# Fitting a helical minibinder to a GSKIP domain

This site posed a problem of mixed chemistry: a binder had to cover exposed hydrophobic side chains while accommodating the charged and polar groups beside them. The target was a GSKIP domain-containing protein from Hydroidolina, and the starting design was a 63-residue minibinder that met it through helices 1 and 3.

Target sequence: MAEESNLLQEVDLLIKDVQFALNVIKLSDILPQSPNEVYLNIETKETEKFTIQLTSQGFKVVAHQFDQNDENGSAKYPTPFETINALLEHISPSFVELFGNALKQKLEALQSAQDAENE

Starting binder: MSEITILFYLMREILRQIGDKEMERELIEAYREYESSNDEETRRRAKNFIYELMNKLMRKLNQ

Modelled complex:
Amino acid sequence: MAEESNLLQEVDLLIKDVQFALNVIKLSDILPQSPNEVYLNIETKETEKFTIQLTSQGFKVVAHQFDQNDENGSAKYPTPFETINALLEHISPSFVELFGNALKQKLEALQSAQDAENE
Amino acid sequence: MSEITILFYLMREILRQIGDKEMERELIEAYREYESSNDEETRRRAKNFIYELMNKLMRKLNQ
Repeated sequence: MAEESNLLQEVDLLIKDVQFALNVIKLSDILPQSPNEVYLNIETKETEKFTIQLTSQGFKVVAHQFDQNDENGSAKYPTPFETINALLEHISPSFVELFGNALKQKLEALQSAQDAENE
Repeated sequence: MSEITILFYLMREILRQIGDKEMERELIEAYREYESSNDEETRRRAKNFIYELMNKLMRKLNQ
């Protein structure tokens, strides 16, 4: 079965989907990775740092620093988030606005291309 | 107007212009569920699905 390969591929895709809205998102080089337990370092545009544990339960804040798994790291955000977007909506106030701006730019580009064809 | 509502209208217009009727239908259904539900978990799941569609749409647009 290729479930472990699919998780790592999905993590890579998730990183590429959201990295434009973050200062840092990458796999931890320090924390032990396993096929069922991945650790991500995230720094938001607000300059807040997190270590995120990804498992079948979702995205769990486990530290408010890089490369840490703290006993009380989940106190502020105790529930795992189902998706990376749900996590980022909660830990980064600018996240949704940055995505909205990206969508707006894409829509303007499509409309400009359409206007050029009609001329 | 909420941020999710703004995302919805931007995404719907993009999907109309590129002609992706399947994703447009999925988006409209998810937004209706999000907007109309009083159940917190149902609203959360619908919002998460809208975000999933947003990621898929951005991947498609960045091809």

All structures and outcomes here were predicted computationally, and none was tested by experiment. Each variant was built on the running best, initially the starting design, and compared with it. Replacements were always in the binder, and the residues they touched belong to the target.

## L7K+M54L+N62D

Binder Leu7 in helix 1 touched target Val96. In helix 3, Met54 lay against target Phe99 and Leu103, and Asn62 hydrogen-bonded to Lys106. The binder with these replacements was predicted to underperform the running best by far.

Leu54 kept both partners and Asp62 formed a salt bridge to Lys106, while Lys7 met target Leu103. Placing a charge against that hydrophobic surface may have been costly.

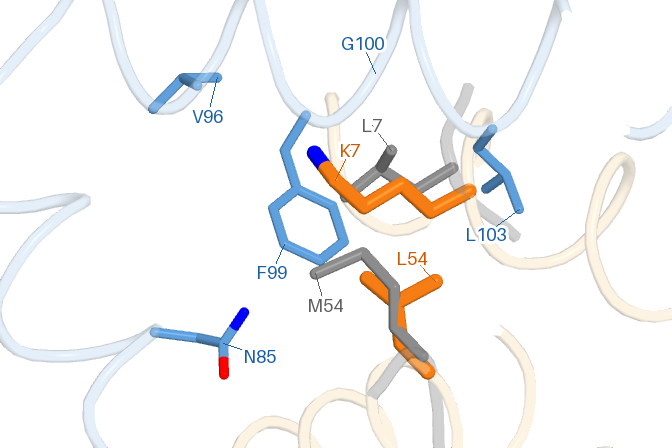
L7K and M54L near target Val96, Phe99 and Leu103, with old side chains gray, new ones orange and target residues blue. In every panel, a dashed line is a polar contact in that particular model; the discussion ignores those that don't recur across predictions.

## E13D+I14V+Y51L

Binder Glu13 touched target Leu107, Ile14 spanned Leu103, Leu107 and Leu110, and Tyr51 met Asn85 and hydrogen-bonded to Glu89. With these replacements in place, the binder underperformed the running best in the prediction.

Asp13 scarcely reached Leu107, Val14 lost Leu110, and Leu51 exchanged the Glu89 hydrogen bond for a backbone one to Asn85. Shorter side chains probably covered the target's leucines less well.

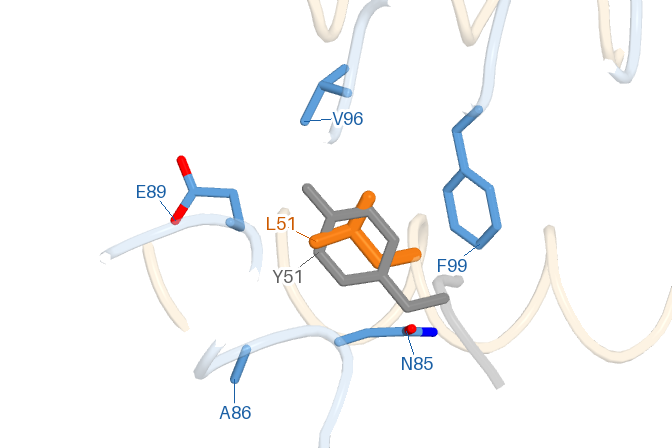
Y51L beside target Asn85, Glu89 and Phe99.

## L7M+Q17N+I18R

Along binder helix 1, Leu7 touched target Val96, Gln17 grazed the stretch from Leu107 to Gln114, and Ile18 rested on Leu110. Predicted binding with these replacements worsened.

Met7 added Leu103 and Asn17 hydrogen-bonded to Gln114, but Arg18 found no lasting partner. Lost hydrophobic cover on target Leu110 may have outweighed the additions.

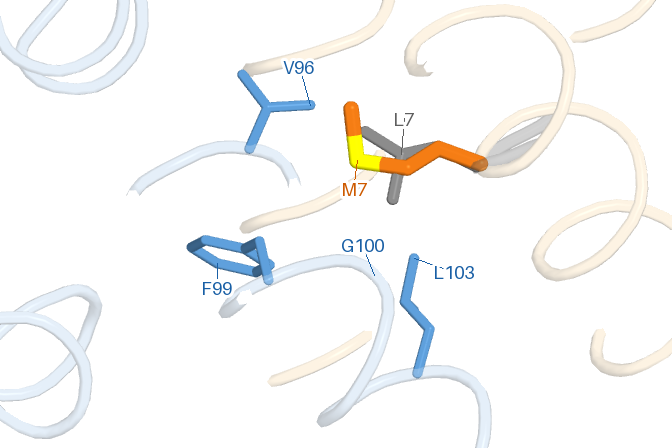
L7M beside target Val96 and Leu103.

## E3V+Q17Y+L61F

Binder Glu3 touched target Val96, Gln17 made only glancing contact, and Leu61 lay against target Lys106. The binder carrying these replacements was predicted to fall far below the running best.

Val3 and Phe61 kept those partners, and Tyr17 engaged target Leu107, Leu110, Gln111 and Gln114. However, binder Leu7 lost Val96 and Asn62 lost its hydrogen bond. The new rings may have disturbed the fit elsewhere.

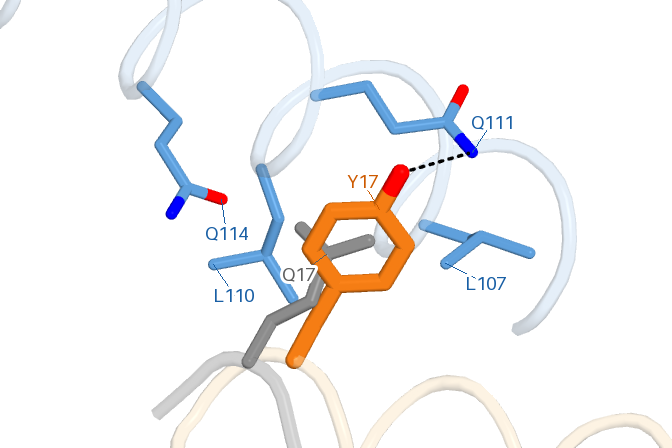
Q17Y beside target Leu107, Leu110, Gln111 and Gln114.

## E3K+E13D+M58F

Binder Glu3 and Glu13 touched target Val96 and Leu107 respectively, while Met58 in helix 3 contacted Phe99, Leu103 and Lys106. With these replacements, the modelled binder badly underperformed the running best.

Lys3 retained Val96, but Asp13 nearly lost Leu107. Phe58 gained target Phe20 and Ala102 and gave up Lys106, while binder Met54 left Leu103. A rigid ring may have fitted less well than flexible methionine, although the shortened Asp13 could also have contributed.

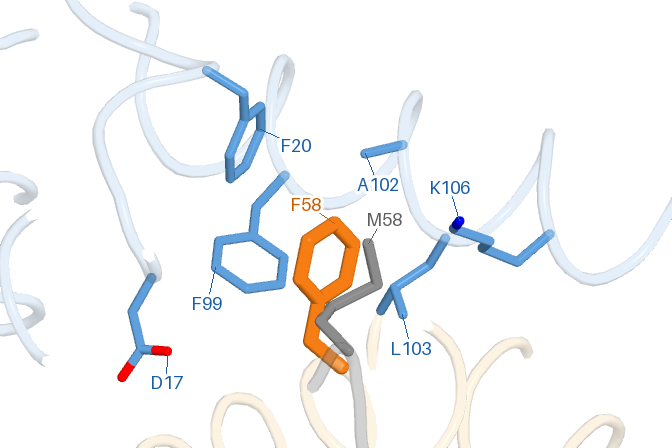
M58F among target Phe20, Phe99, Ala102 and Leu103.

## L7A+K47E+N62H

Binder Leu7 touched target Val96, Lys47 in helix 3 formed a salt bridge with Glu89, and Asn62 hydrogen-bonded to Lys106. Computed binding with these replacements worsened sharply.

Ala7 only brushed target Leu103, Glu47 sat near the like charge of Glu89, and His62 had no stable contact. Repulsion probably compounded the loss of packing and hydrogen bonding.

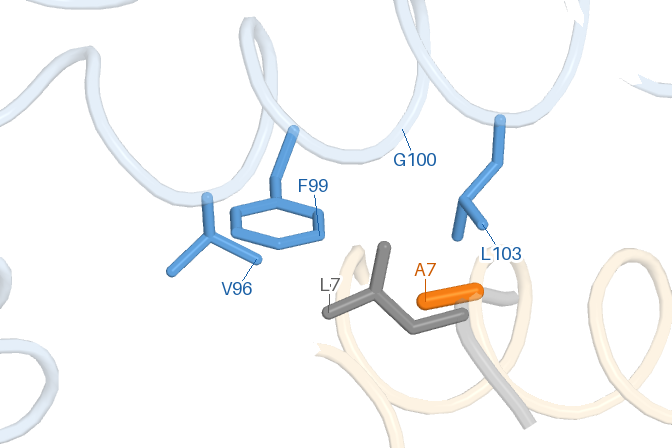
L7A near target Val96 and Leu103.

## I18V+R59A+N62Y

Binder Ile18 touched target Leu110, Arg59 formed a salt bridge with Asp17, and Asn62 bonded to Lys106. The binder with these replacements was expected to trail the running best by a wide margin.

Val18 kept Leu110, but Ala59 hardly reached Asp17, and Tyr62 leaned on Lys106 without a hydrogen bond. Removing those polar links plausibly loosened the end of binder helix 3.

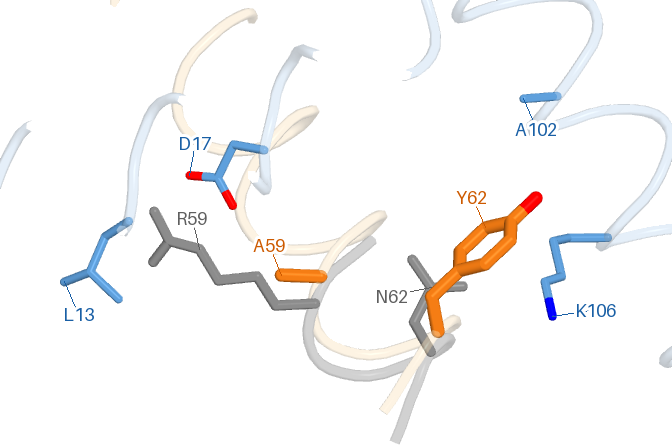
N62Y and R59A near target Asp17 and Lys106.

## E13D+R45E+N62G

Binder Glu13 touched target Leu107 and Asn62 bonded to Lys106, whereas Arg45 in helix 3 had no regular partner. With these replacements in place, the binder fell far short of the running best in the prediction.

Asp13 and Gly62 made only faint contact, Glu45 remained unengaged, and binder Ile14 lost target Leu110. Reduced reach was a likely cause, and glycine may also have frayed the helix end.

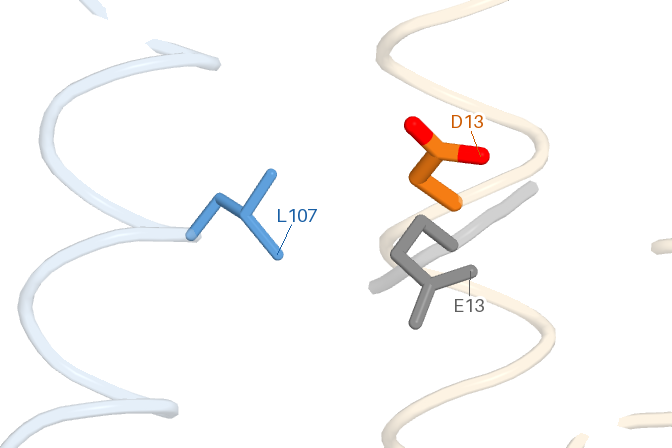
E13D beside target Leu107.

## N55L+R59A+N62E

In binder helix 3, Asn55 touched target Asp17 and hydrogen-bonded to Asn85, Arg59 paired with Asp17, and Asn62 bonded to Lys106. Predicted binding with these replacements declined.

Leu55 reached target Val18, Asn85 and Phe99, and Glu62 formed a salt bridge with Lys106. Ala59 gave up its bridge, however, and binder Leu7, Met11 and Ile14 all lost hydrophobic contacts. Those losses may have outweighed the new packing.

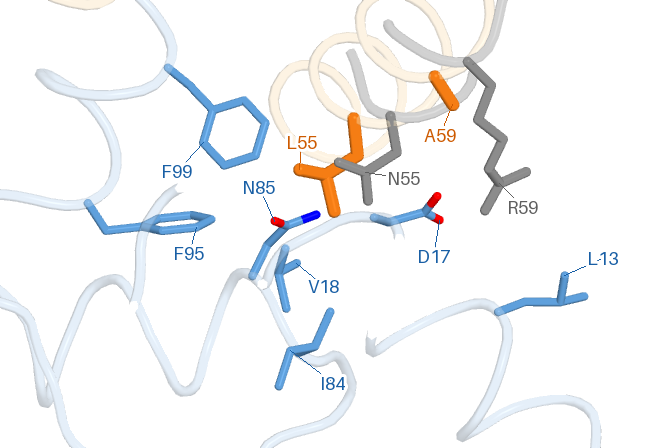
N55L and R59A near target Asp17, Val18, Asn85 and Phe99.

## I14F+K47E+L61W

Binder Ile14 spanned target Leu103, Leu107 and Leu110, Lys47 paired with Glu89, and Leu61 touched Lys106. The binder with these replacements was predicted to do far worse than the running best.

Phe14 retained only Leu107, Trp61 skimmed Lys106, and Glu47 faced target Glu89. The larger side chains covered less, suggesting poor shape fit alongside charge repulsion.

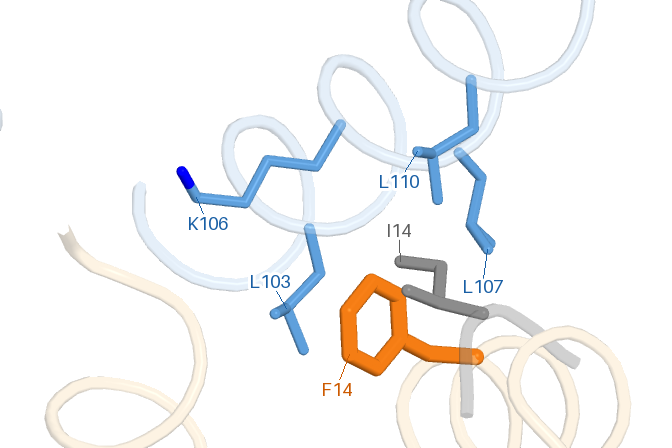
I14F beside target Leu103, Leu107 and Leu110.

## E3V+I18K+N55S

Binder Glu3 touched target Val96, Ile18 touched Leu110, and Asn55 met Asp17 and Asn85. With these replacements, the binder greatly underperformed the running best in the model.

Every new side chain kept the same partners, and Ser55 even preserved the hydrogen bond to target Asn85. The contacts did not explain this result.

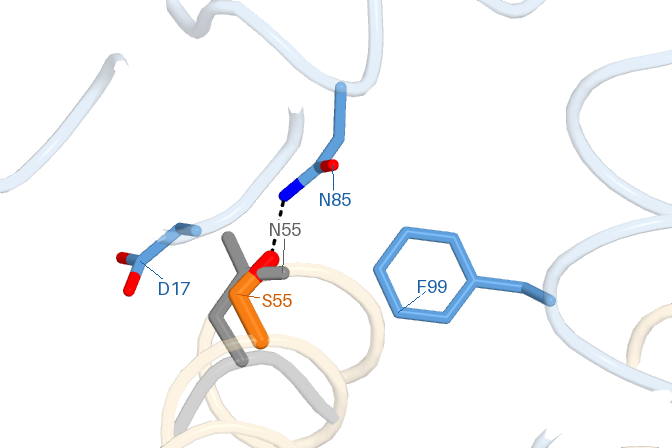
N55S beside target Asp17, Asn85 and Phe99.

## I6V+F49Y+N55F

Binder Ile6 and Phe49 had no lasting target contacts, while Asn55 touched target Asp17 and hydrogen-bonded to Asn85. Predicted binding with these replacements improved, and the variant became the running best.

Val6 and Tyr49 stayed off the interface. Phe55 nestled against target Asp17, Val18, Ile84 and Phe99, and binder Asn48 shifted its hydrogen bonding from target Glu82 to Thr83 and Asn85. The ring probably filled a largely hydrophobic recess while Asn48 satisfied Asn85, although N55F was never tested alone.

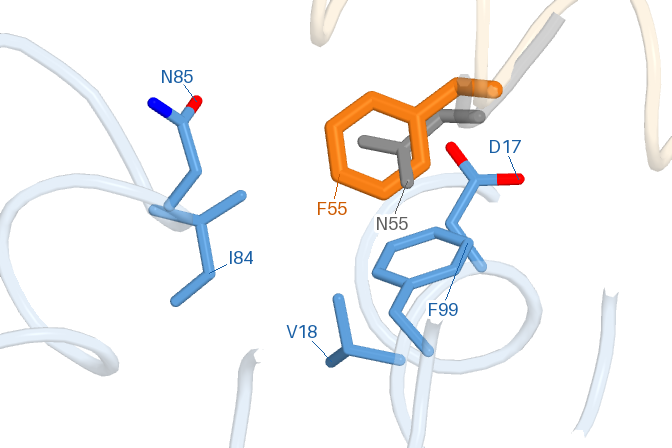
N55F among target Asp17, Val18, Ile84 and Phe99.

## L7M+L10W+Q17M

Binder Leu7 now touched target Val96, Phe99 and Leu103. Leu10 lay on target Gly100, Leu103 and Lys104, and Gln17 remained marginal. The binder with these replacements was predicted to roughly match the running best, and they were not kept.

Met7 traded Val96 for Gly100, Trp10 added Leu107, and Met17 reached Leu110, Gln111 and Gln114. Binder Tyr51 lost target Glu89, perhaps offsetting the extra packing.

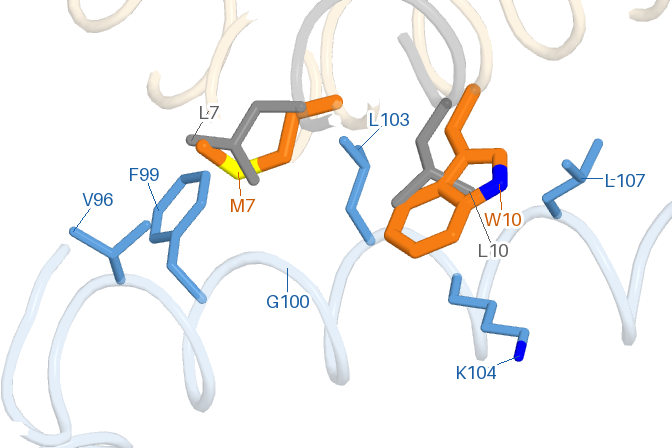
L10W and L7M near target Phe99, Gly100, Leu103 and Leu107.

## Q17L+L27A+S36T

Binder Gln17 grazed target Leu107, Leu110, Gln111 and Gln114, while Leu27 and Ser36 in helix 2 had no persistent target contact. With these replacements in place, the binder outperformed the running best in the prediction, and all were carried forward.

Leu17 still only grazed the target, and Ala27 and Thr36 stayed unengaged. Binder Met58 gained target Ala102 and Leu103, while Met11 and Met54 lost Leu103. These contacts offered no clear explanation, though a subtle adjustment of the helical bundle was possible.

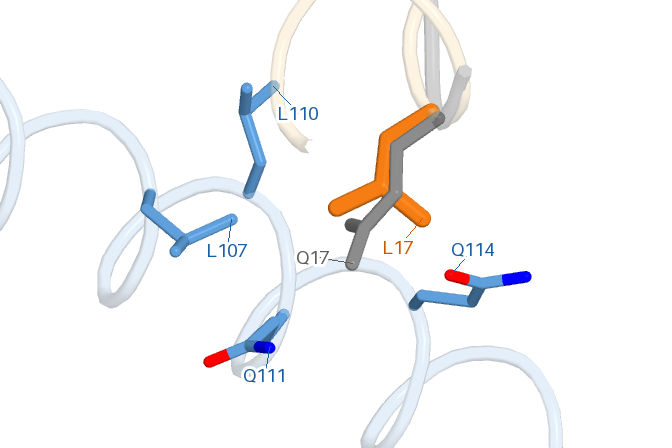
Q17L near target Leu107, Leu110, Gln111 and Gln114.

## K47V+Y51W+R59Y

Binder Lys47 paired with target Glu89, Tyr51 contacted Asn85, Glu89, Phe95 and Phe99, and Arg59 touched Leu13 and paired with Asp17. Computed binding with these replacements held about level, and the running best stayed unchanged.

Both salt bridges vanished and Val47 disengaged. Trp51 lost Glu89 but kept its other partners, and Tyr59 retained target Leu13. Aromatic packing may have compensated for the missing polar links.

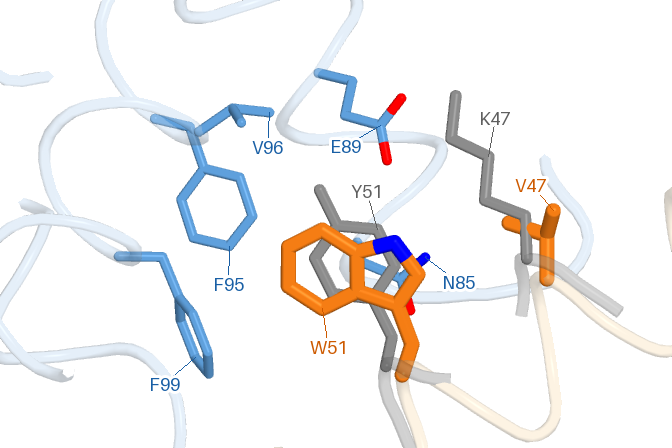
Y51W and K47V near target Glu89, Phe95 and Phe99.

## E13M+F55L+L61Q

Binder Glu13 touched target Leu107, Phe55 contacted Asp17, Val18, Ile84 and Phe99, and Leu61 rested on Lys106. The binder with these replacements was predicted to underperform the running best.

Met13 kept Leu107, but Leu55 lost Val18 and Ile84, and Gln61 hardly met Lys106. Binder Asn48 also lost its hydrogen bonds. Leucine probably underfilled the recess that phenylalanine had occupied.

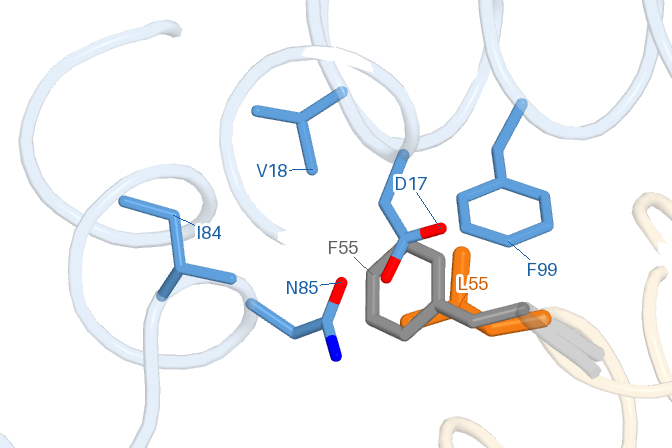
F55L beside target Asp17, Val18, Ile84 and Phe99.

## E3W+Y51N+M54L

Binder Glu3 touched target Val96, Tyr51 spanned Asn85, Glu89, Phe95 and Phe99, and Met54 touched Phe99. With these replacements in place, the modelled binder fell behind the running best.

Trp3 and Leu54 kept their partners, whereas Asn51 retained only Asn85, and binder Asn48 again lost its hydrogen bonds. Removal of the ring at position 51 was a likely cause.

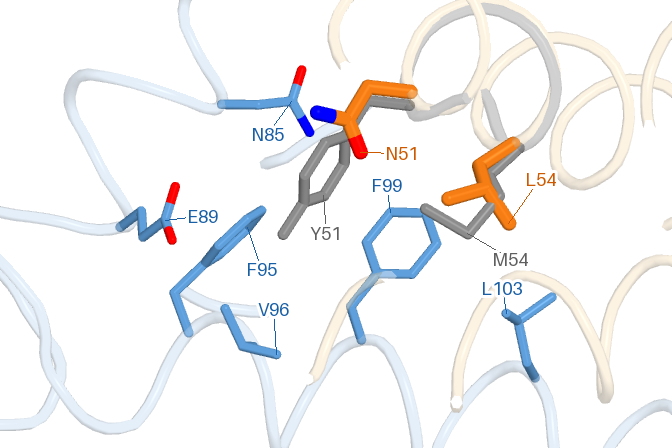
Y51N and M54L near target Asn85, Glu89, Phe95 and Phe99.

## The design with I6V+Q17L+L27A+S36T+F49Y+N55F

The overall best combined I6V+F49Y+N55F with Q17L+L27A+S36T. It was predicted to bind far better than the starting design, and its interface was modelled with confidence.

Final binder: MSEITVLFYLMREILRLIGDKEMEREAIEAYREYETSNDEETRRRAKNYIYELMFKLMRKLNQ

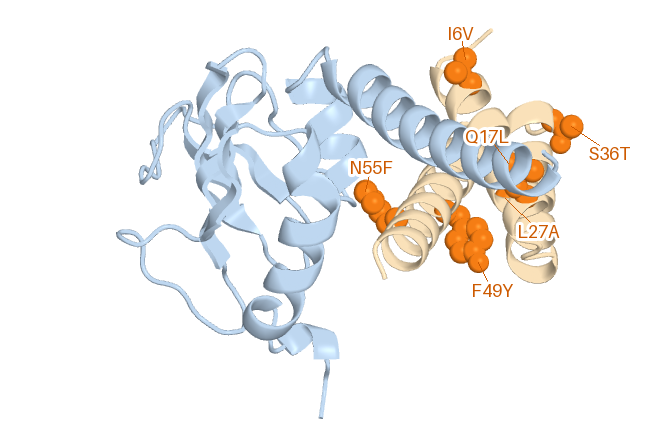
The final complex, with the target pale blue, the binder pale orange and side chains that differ from the start as orange spheres.

## What this target wants from a binder

Because replacements came in groups, preferences at single positions remain inferences. On binder helix 3, the predictions favored aromatic side chains at positions 55 and 51: phenylalanine against target Val18, Ile84 and Phe99, and tyrosine, or possibly tryptophan, against Phe95 and Phe99. Flexible Met54 and Met58, together with Leu61, completed that face. On helix 1, they favored aliphatic Leu7, Leu10, Ile14 and Ile18 along the target strip from Val96 to Leu110, with position 13 long enough to reach Leu107. Methionine at 7 and tryptophan at 10 appeared tolerable.

Around this core, the favored design hydrogen-bonded through Asn48 to target Thr83 and Asn85, and through Asn62 to Lys106. Binder Arg44, Lys47 and Arg59 paired with target Glu82, Glu89 and Asp17 respectively, although the last two bridges appeared replaceable.

The predictions disfavored variants with positive charges at binder positions 7 or 18, an acid at 47, shortened side chains at 13, 51 or 59, bulky rings at 14, 58 or 61, or any tested replacement of Asn62.